Student: The target is a NIPSNAP protein from Bradyrhizobium: MPAVVMQFVSHPRPGSDLATVLQLAKDGAALWRKHGADVSYWSVIGGEVGNYAFVARFDSVEAYGRTLASLGADPAFVEFQAKRLKAGQSDWVRSNVSIQVDL

The starting nanobody, numbered sequentially along its chain, is: EVQLVESGGGLVQAGGSLRLFCAASGFPLSFYNMAWLRQAPGKRREWVATINPAFDVKYADSVKDRFTISRDNAKNTVSLQMNSLKPEDTAIYFCARLSDGRVRSDISGIDYWGQGTQVTVSS

Modelled complex:
């Protein structure tokens, strides 16, 4: 079954605290991992320099769907998202969901 | 066929609350950024809120802290919880699907929207 990758790109706001940005990413990663996502976090050092990419990999579209459903139902995740929004540290730039193409 | 059907509108007193629903069909909601727009009488359609598949949200300043966008990918629905309603919130509210992955704070980049649901806030 083809893998799926969700890529969520953000940019720290002017005046943001990088330590807070990274802690929020770490906390988010723990919640996504709790629900089965394989998470990595990337600092963009070429091209759109200064952006960060939160990358979640799934073994299939079905696994992706199950994780989204269980995350959306988790009160800890709902509370985390409210906290992240209130903290106001980063702007959402774009998100993409991609499926692996065999070569 | 892509369809977006809004519901939950009505008449409410200032300070009250309403919850809008958007039933999506013809596409898997989990792949798309979704938005709410509104159009007040005599005004241009304006962006209200956007939510991506990762549950990140962005709000227009005029509704921030009063409105909450949410999604239920299993039910293929998007919701808008509207609290502390003001007469200025009176409008037709539209559910919309974005055509790309970029965050939008305007009405560009929308490929589908519904017929809308009327919200009227009385003084």
């Amino acid at each position: 079954m083809p893998a799926v990758v969700m890529q969520f790109v953000s940019h720290p706001r002017p005046g943001s605290d990088l330590a807070t940005v990274l802690q929020l990413a770490k906390d988010g990663a723990a919640l996504w991992r709790k629900h089965g996502a394989d998470v990595s976090y990337w600092s963009v050092i070429g091209g759109e320099v200064g952006n960060y990419a939160f990358v979640a990999r799934f073994d299939s579209v079905e696994a992706y769907g199950r994780t989204l459903a269980s995350l959306g139902a988790d009160p800890a995740f709902v509370e985390f998202q409210a906290k992240r929004l209130k903290a106001g540290q980063s702007d959402w730039v774009r998100s993409n969901v991609s499926i692996q193409v065999d070569l | 066929e892509v369809q977006l059907v809004e519901s939950g509108g009505g008449l409410v007193q200032a300070g009250g609350s309403l919850r809008l629903f958007c039933a999506a069909s013809g596409f898997p909601l989990s792949f798309y950024n979704m938005a709410w727009l509104r159009q007040a009488p005599g005004k241009r359609r304006e962006w209200v809120a956007t939510i991506n598949p990762a549950f990140d949200v962005k709000y227009a300043d005029s509704v921030k802290d009063r409105f909450t966008i949410s999604r239920d990918n299993a039910k293929n629905t998007v919701s808008l919880q509207m609290n502390s309603l003001k007469p200025e919130d009176t409008a037709i509210y539209f559910c919309a699907r974005l055509s790309d992955g970029r965050v939008r704070s305007d009405i560009s980049g929308i490929d589908y929207w519904g017929q809308g649901t009327q919200v009227t806030v009385s003084s």

Tutor: All structures and binding outcomes here are predictions, with no experiments behind them.

Student: Where does p.Leu29Ile/p.Val103Ser stand relative to the starting nanobody?

Tutor: Ahead in predicted binding, so it becomes the incumbent. In CDR3, Ser103 keeps valine's contacts with target Trp92 and Val93 and adds a hydrogen bond to the Trp92 backbone. That may explain the gain, since binder position 29 has no steady contact either way, but the substitutions come together.

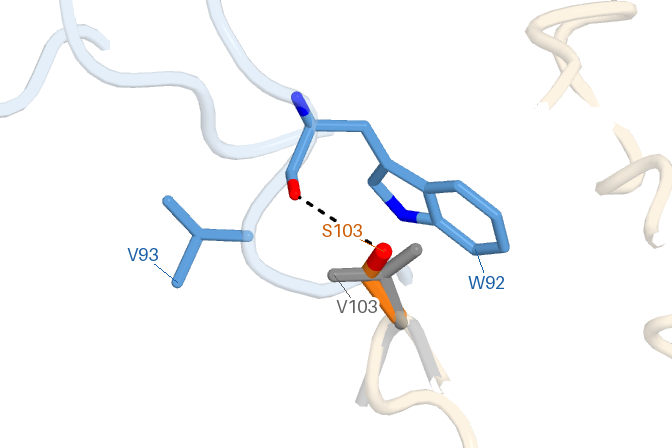
The p.Val103Ser site, with the old side chain gray, the new one orange, and target Trp92 and Val93 blue. Each close-up shows one of several predicted models, with close polar atoms joined by dashes; a bond that most other predictions lack is treated as absent in the text.

Student: What is the net effect of p.Ala54Trp?

Tutor: A predicted loss in binding. Ala54 in CDR2 touches target Met6 and Phe8. Tryptophan reaches further, to Trp32, Tyr64 and Ser95 through Val97, but both it and binder Asn52 lose Phe8. Its bulk may unsettle the loop.

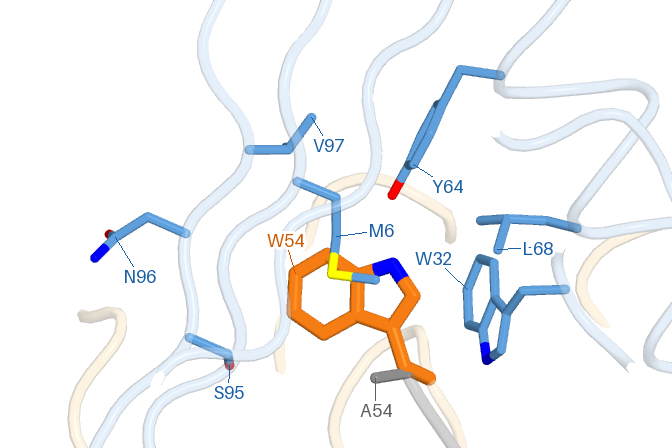
The p.Ala54Trp site among target Met6, Trp32, Tyr64 and Ser95 through Val97.

Student: Summarise the binding consequence of p.Phe31Asn/p.Gly101Asp.

Tutor: Greatly reduced binding is predicted. The incumbent's Phe31 rests against target Val61, Tyr64 and Val97, while its Gly101 pairs backbones with target Ser95. The variant cannot be placed reliably, so no new contacts are available to explain the drop.

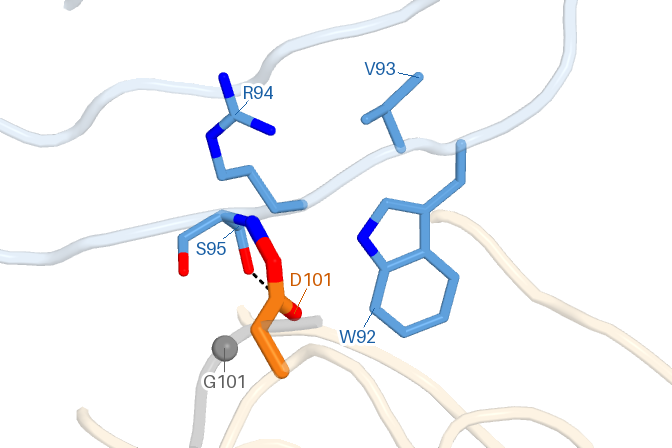
The p.Gly101Asp site beside target Trp92 through Ser95.

Student: Is p.Gly101Asp/p.Ser103Val worth pursuing?

Tutor: No, it is expected to bind worse. Asp101 touches target Arg94 and bonds to Ser95, but glycine's backbone-to-backbone bond is gone. Val103 retains only packing against target Trp92. The loop seems to lose its pairing with the target strand.

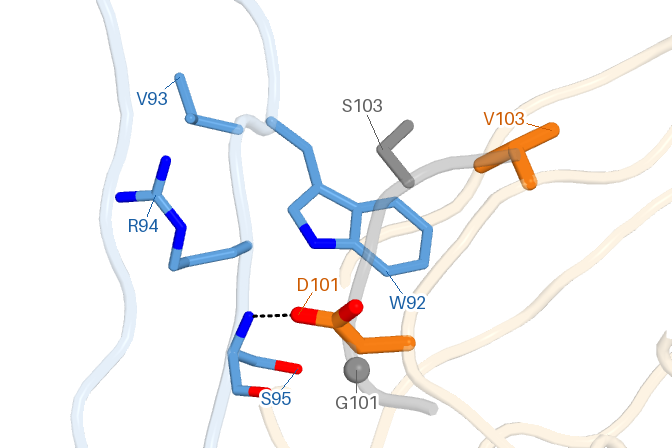
The p.Gly101Asp/p.Ser103Val sites along target Trp92 through Ser95.

Student: How does p.Asn33Met/p.Gly101Tyr compare with the incumbent?

Tutor: Far behind in the predictions. Met33 still touches target Trp92 but lacks asparagine's hydrogen bond to Ser95. Tyr101 keeps the backbone bond to target Ser95 and adds contact with Arg94. The lost polar bond, the added bulk or both could be responsible.

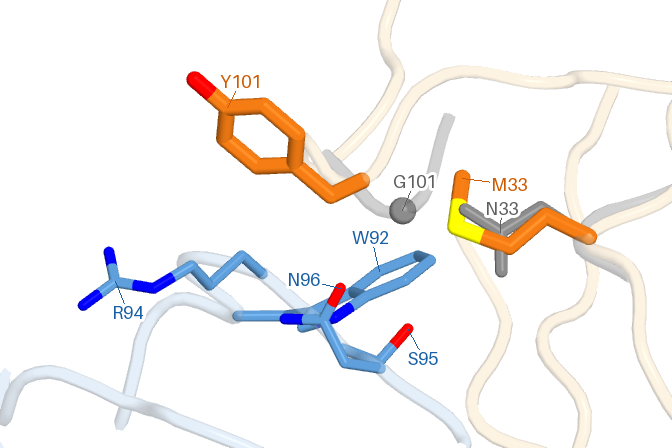
The p.Asn33Met/p.Gly101Tyr sites with target Trp92, Arg94, Ser95 and Asn96.

Student: What does p.Asn52Ile/p.Lys58Trp do to binding overall?

Tutor: It brings a large computed loss. Ile52 adds target Ser95 to asparagine's Phe8 and Trp92 contacts, and Trp58 extends beyond lysine's Trp92 contact to target Arg84, Ser90 and Asp91. However, binder Phe31 loses target Val97, binder Phe55 loses Phe77, and binder Ala54 loses its bond to Gln81. The new packing apparently comes at the expense of the existing fit.

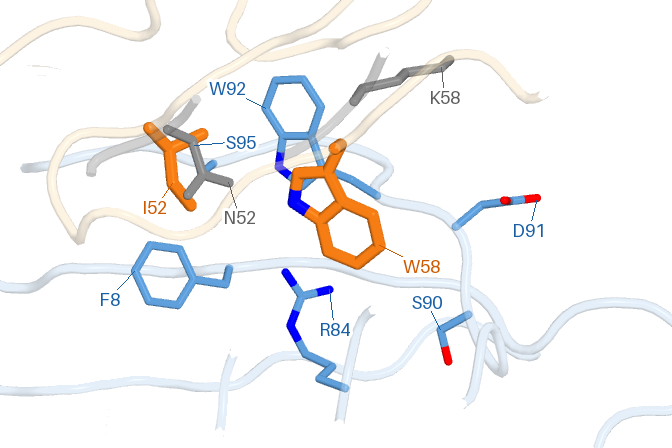
The p.Asn52Ile/p.Lys58Trp sites with target Phe8, Arg84, Ser90, Asp91, Trp92 and Ser95.

Student: Sum up p.Leu98Val for me.

Tutor: Predicted binding is enhanced, making this the incumbent. Neither side chain at this CDR3 position touches the target consistently, so contacts do not explain the gain.

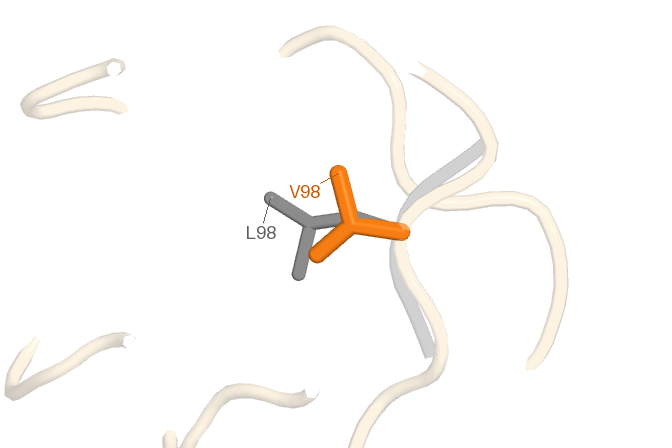
The p.Leu98Val site, with no target residue near enough to draw.

Student: Is p.Val57Thr/p.Ser103Val worth taking further?

Tutor: No, modelled binding is weaker. Val57 packs against target Leu85, which the more polar threonine only grazes. Val103 keeps the backbone pairing with target Val93 but lacks serine's bond to Trp92. Either loss could matter.

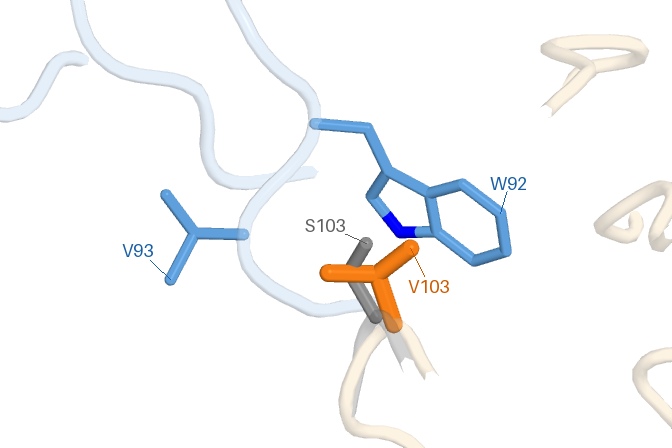
The p.Ser103Val site beside target Trp92 and Val93.

Student: Where does p.Ser30Phe/p.Asp56Ala stand?

Tutor: Ahead in predicted binding, and both substitutions carry forward. In CDR1, Phe30 keeps serine's backbone bond to target Tyr64 and lies against the helix at Tyr64, Gly65 and Leu68. Ala56 gives up aspartate's salt bridge with target Arg84 but still touches Phe8 and Trp92. Binder framework residue Asn73 also gains a bond to the Leu68 backbone. This round alone cannot assign the credit.

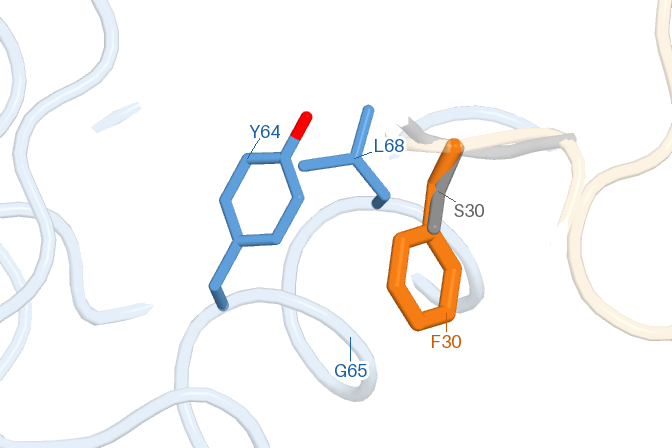
The p.Ser30Phe site with target Tyr64, Gly65 and Leu68.

Student: What is the net effect of p.Asn52Gly/p.Gly101Leu?

Tutor: A large loss in predicted binding. Asn52 touches target Phe8, Trp92 and Ser95, whereas glycine only brushes Trp92. Leu101 loses the backbone bond to target Ser95 and offers little packing in return. Among other shifts, binder Asn73 loses its bond to target Leu68.

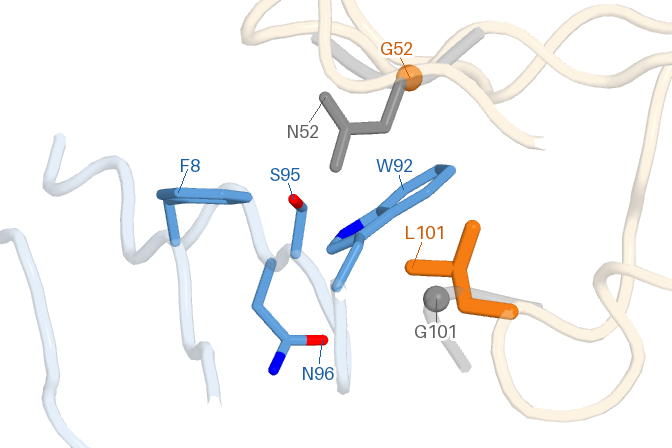
The p.Asn52Gly/p.Gly101Leu sites with target Phe8, Trp92, Ser95 and Asn96.

Student: Summarise the consequence of p.Phe30Ser.

Tutor: Predicted binding is essentially unaltered, and the incumbent keeps Phe30. Serine loses target Gly65 but preserves the backbone bond to Tyr64 and contact with Tyr64 and Leu68. The ring seems dispensable, which points to p.Asp56Ala as the source of their joint gain, despite the lost salt bridge.

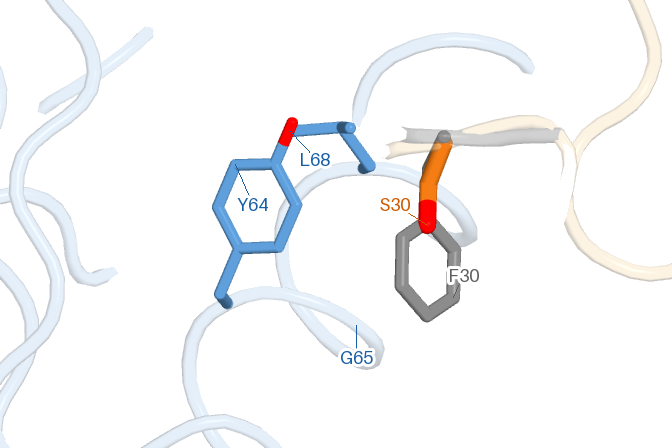
The p.Phe30Ser site with target Tyr64, Gly65 and Leu68.

Student: Does p.Gly101Val/p.Ser103Asp merit pursuing?

Tutor: No, it is predicted to bind worse. Val101 hardly reaches target Ser95, losing glycine's backbone bond, and Asp103 holds none of serine's contacts with target Trp92 and Val93. CDR3 appears to slip off the strand.

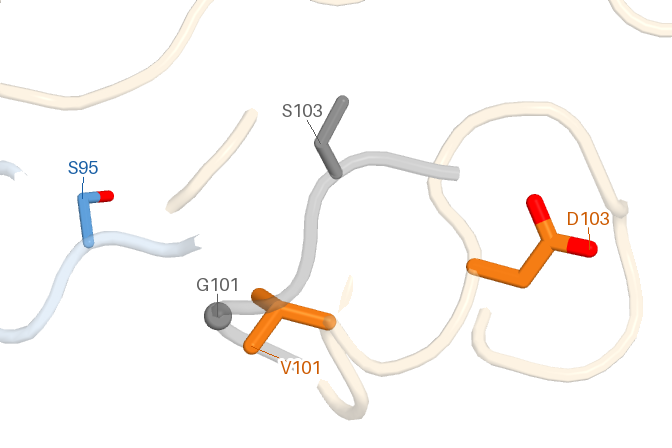
The p.Gly101Val/p.Ser103Asp sites near target Ser95, with the old binder laid onto the new pose.

Student: Where does p.Pro53Ile fall relative to the incumbent?

Tutor: Ahead in computed binding, so it takes over. Pro53 in CDR2 touches only target Val97, while isoleucine also reaches Met6, Ser95 and Asn96. Its branched hydrophobic side chain probably fills space over the strands that proline leaves empty.

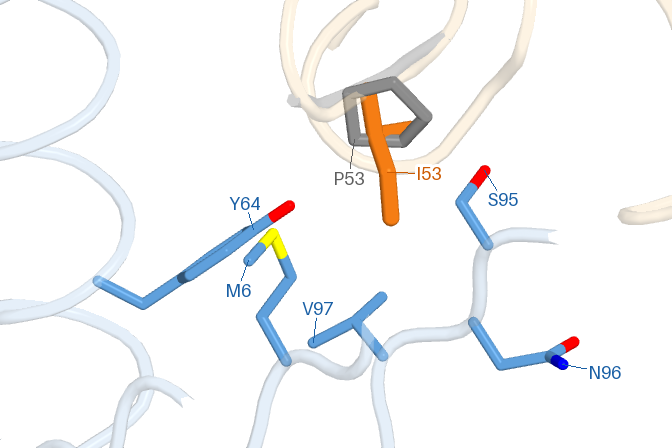
The p.Pro53Ile site among target Met6, Tyr64 and Ser95 through Val97.

Student: What is the overall effect of p.Phe55Met/p.Ser103Ile?

Tutor: A large predicted loss. Met55 keeps phenylalanine's contacts with target Leu68, Gly72 and Phe77, and meets Gln81 through a backbone bond instead of packing. Ile103 loses serine's bond to target Trp92, and binder Asn73 loses its bond to Leu68. A flexible chain may fit these helices less well than a ring, but position 103 could equally be responsible.

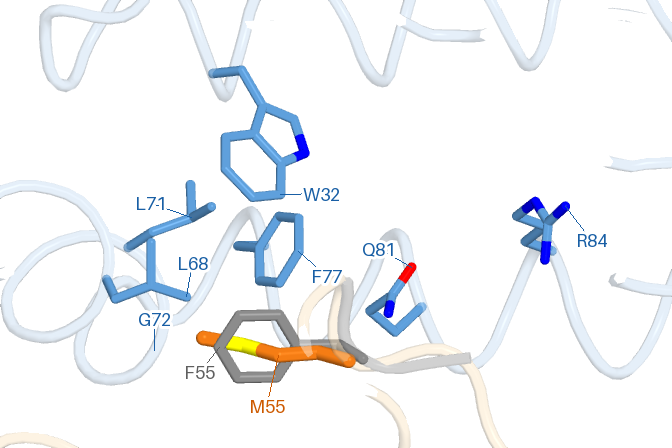
The p.Phe55Met site among target Leu68, Gly72, Phe77 and Gln81.

Student: How would you summarise p.Phe30Asn/p.Phe31Leu?

Tutor: Modelled binding is about the same, so the incumbent stays. Asn30 loses target Gly65 but keeps Leu68 and the backbone bond to Tyr64. Leu31 only skims target Tyr64 and Val97, where phenylalanine packs. This stretch of CDR1 seems to tolerate lighter contact.

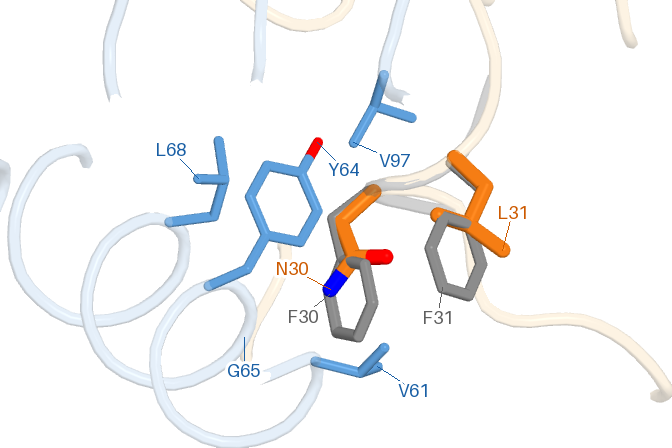
The p.Phe30Asn/p.Phe31Leu sites with target Val61, Tyr64, Gly65, Leu68 and Val97.

Student: Is p.Ile53Met worth pursuing?

Tutor: Not for predicted binding, which is about level, so Ile53 remains. Methionine loses target Met6 but still covers Ser95 through Val97, while binder Phe55 picks up target Leu71. Either hydrophobic side chain appears to serve.

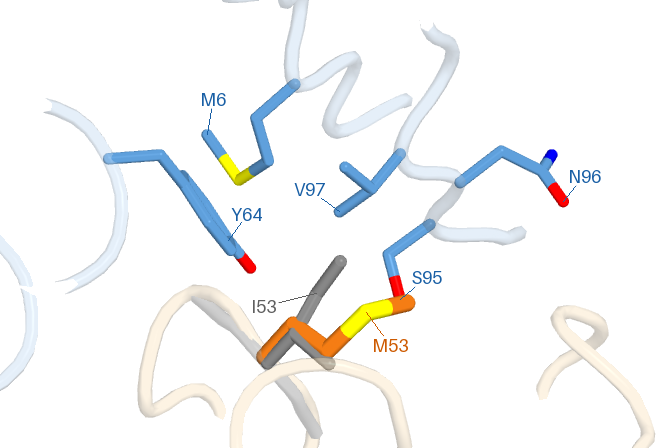
The p.Ile53Met site among target Met6, Tyr64 and Ser95 through Val97.

Student: Where does p.Asn52Gly stand by itself?

Tutor: About level in the predictions, and Asn52 is retained. Glycine makes only faint contact with target Trp92, where asparagine packs. Binder Asn33 loses its bond to target Ser95 and binder Ile53 loses Met6 and Asn96, while binder Ser103 gains a bond to Val93. This suggests that p.Gly101Leu drives the loss in the earlier paired round, although that variant has Pro53.

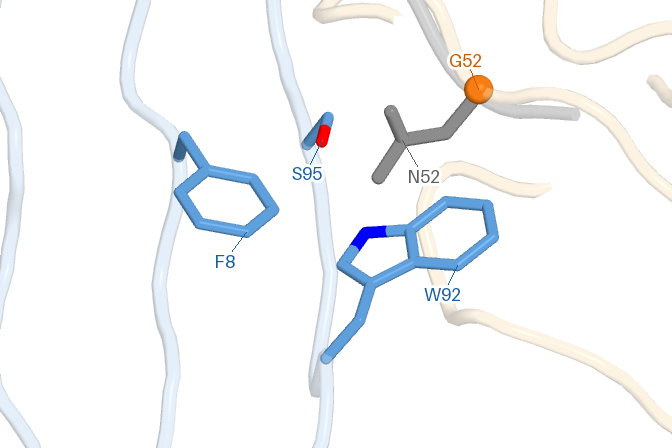
The p.Asn52Gly site with target Phe8, Trp92 and Ser95.

Student: Which design ranks best overall?

Tutor: The one carrying p.Leu29Ile/p.Ser30Phe/p.Pro53Ile/p.Asp56Ala/p.Leu98Val/p.Val103Ser. It has a confidently modelled interface and is predicted to bind far better than the start. Its sequence is: EVQLVESGGGLVQAGGSLRLFCAASGFPIFFYNMAWLRQAPGKRREWVATINIAFAVKYADSVKDRFTISRDNAKNTVSLQMNSLKPEDTAIYFCARVSDGRSRSDISGIDYWGQGTQVTVSS

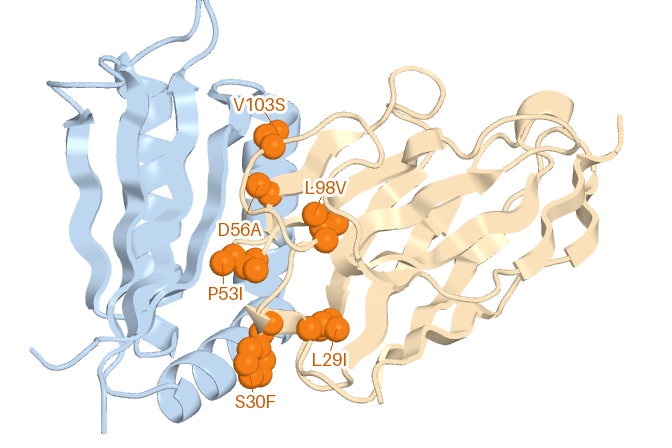
The whole complex, with the target pale blue, the binder pale orange and side chains that differ from the start as orange spheres.

Student: What does this target want from a binder?

Tutor: The predictions favor a CDR3 that pairs with the target strand from Trp92 to Ser95, using glycine at binder position 101 and a small hydrogen-bonding serine at 103. Every variant replacing either falls behind, though always with a second substitution.

In CDR2 they favor hydrophobic side chains of suitable size: isoleucine or methionine at 53 over target Ser95 through Val97, and alanine at 54 and 56 against target Phe8. Binder Phe55 against the helices, Val57 on target Leu85 and Asn33 bonding to target Ser95 look worth keeping, on evidence from paired substitutions. Valine is preferred to leucine at binder position 98, without steady contact, while positions 30, 31 and 52 tolerate some smaller residues.

They disfavor tryptophan at 54, the combination of Ile52 and Trp58, and changes that loosen the CDR3 pairing. Touching more of the target does not by itself improve predicted binding.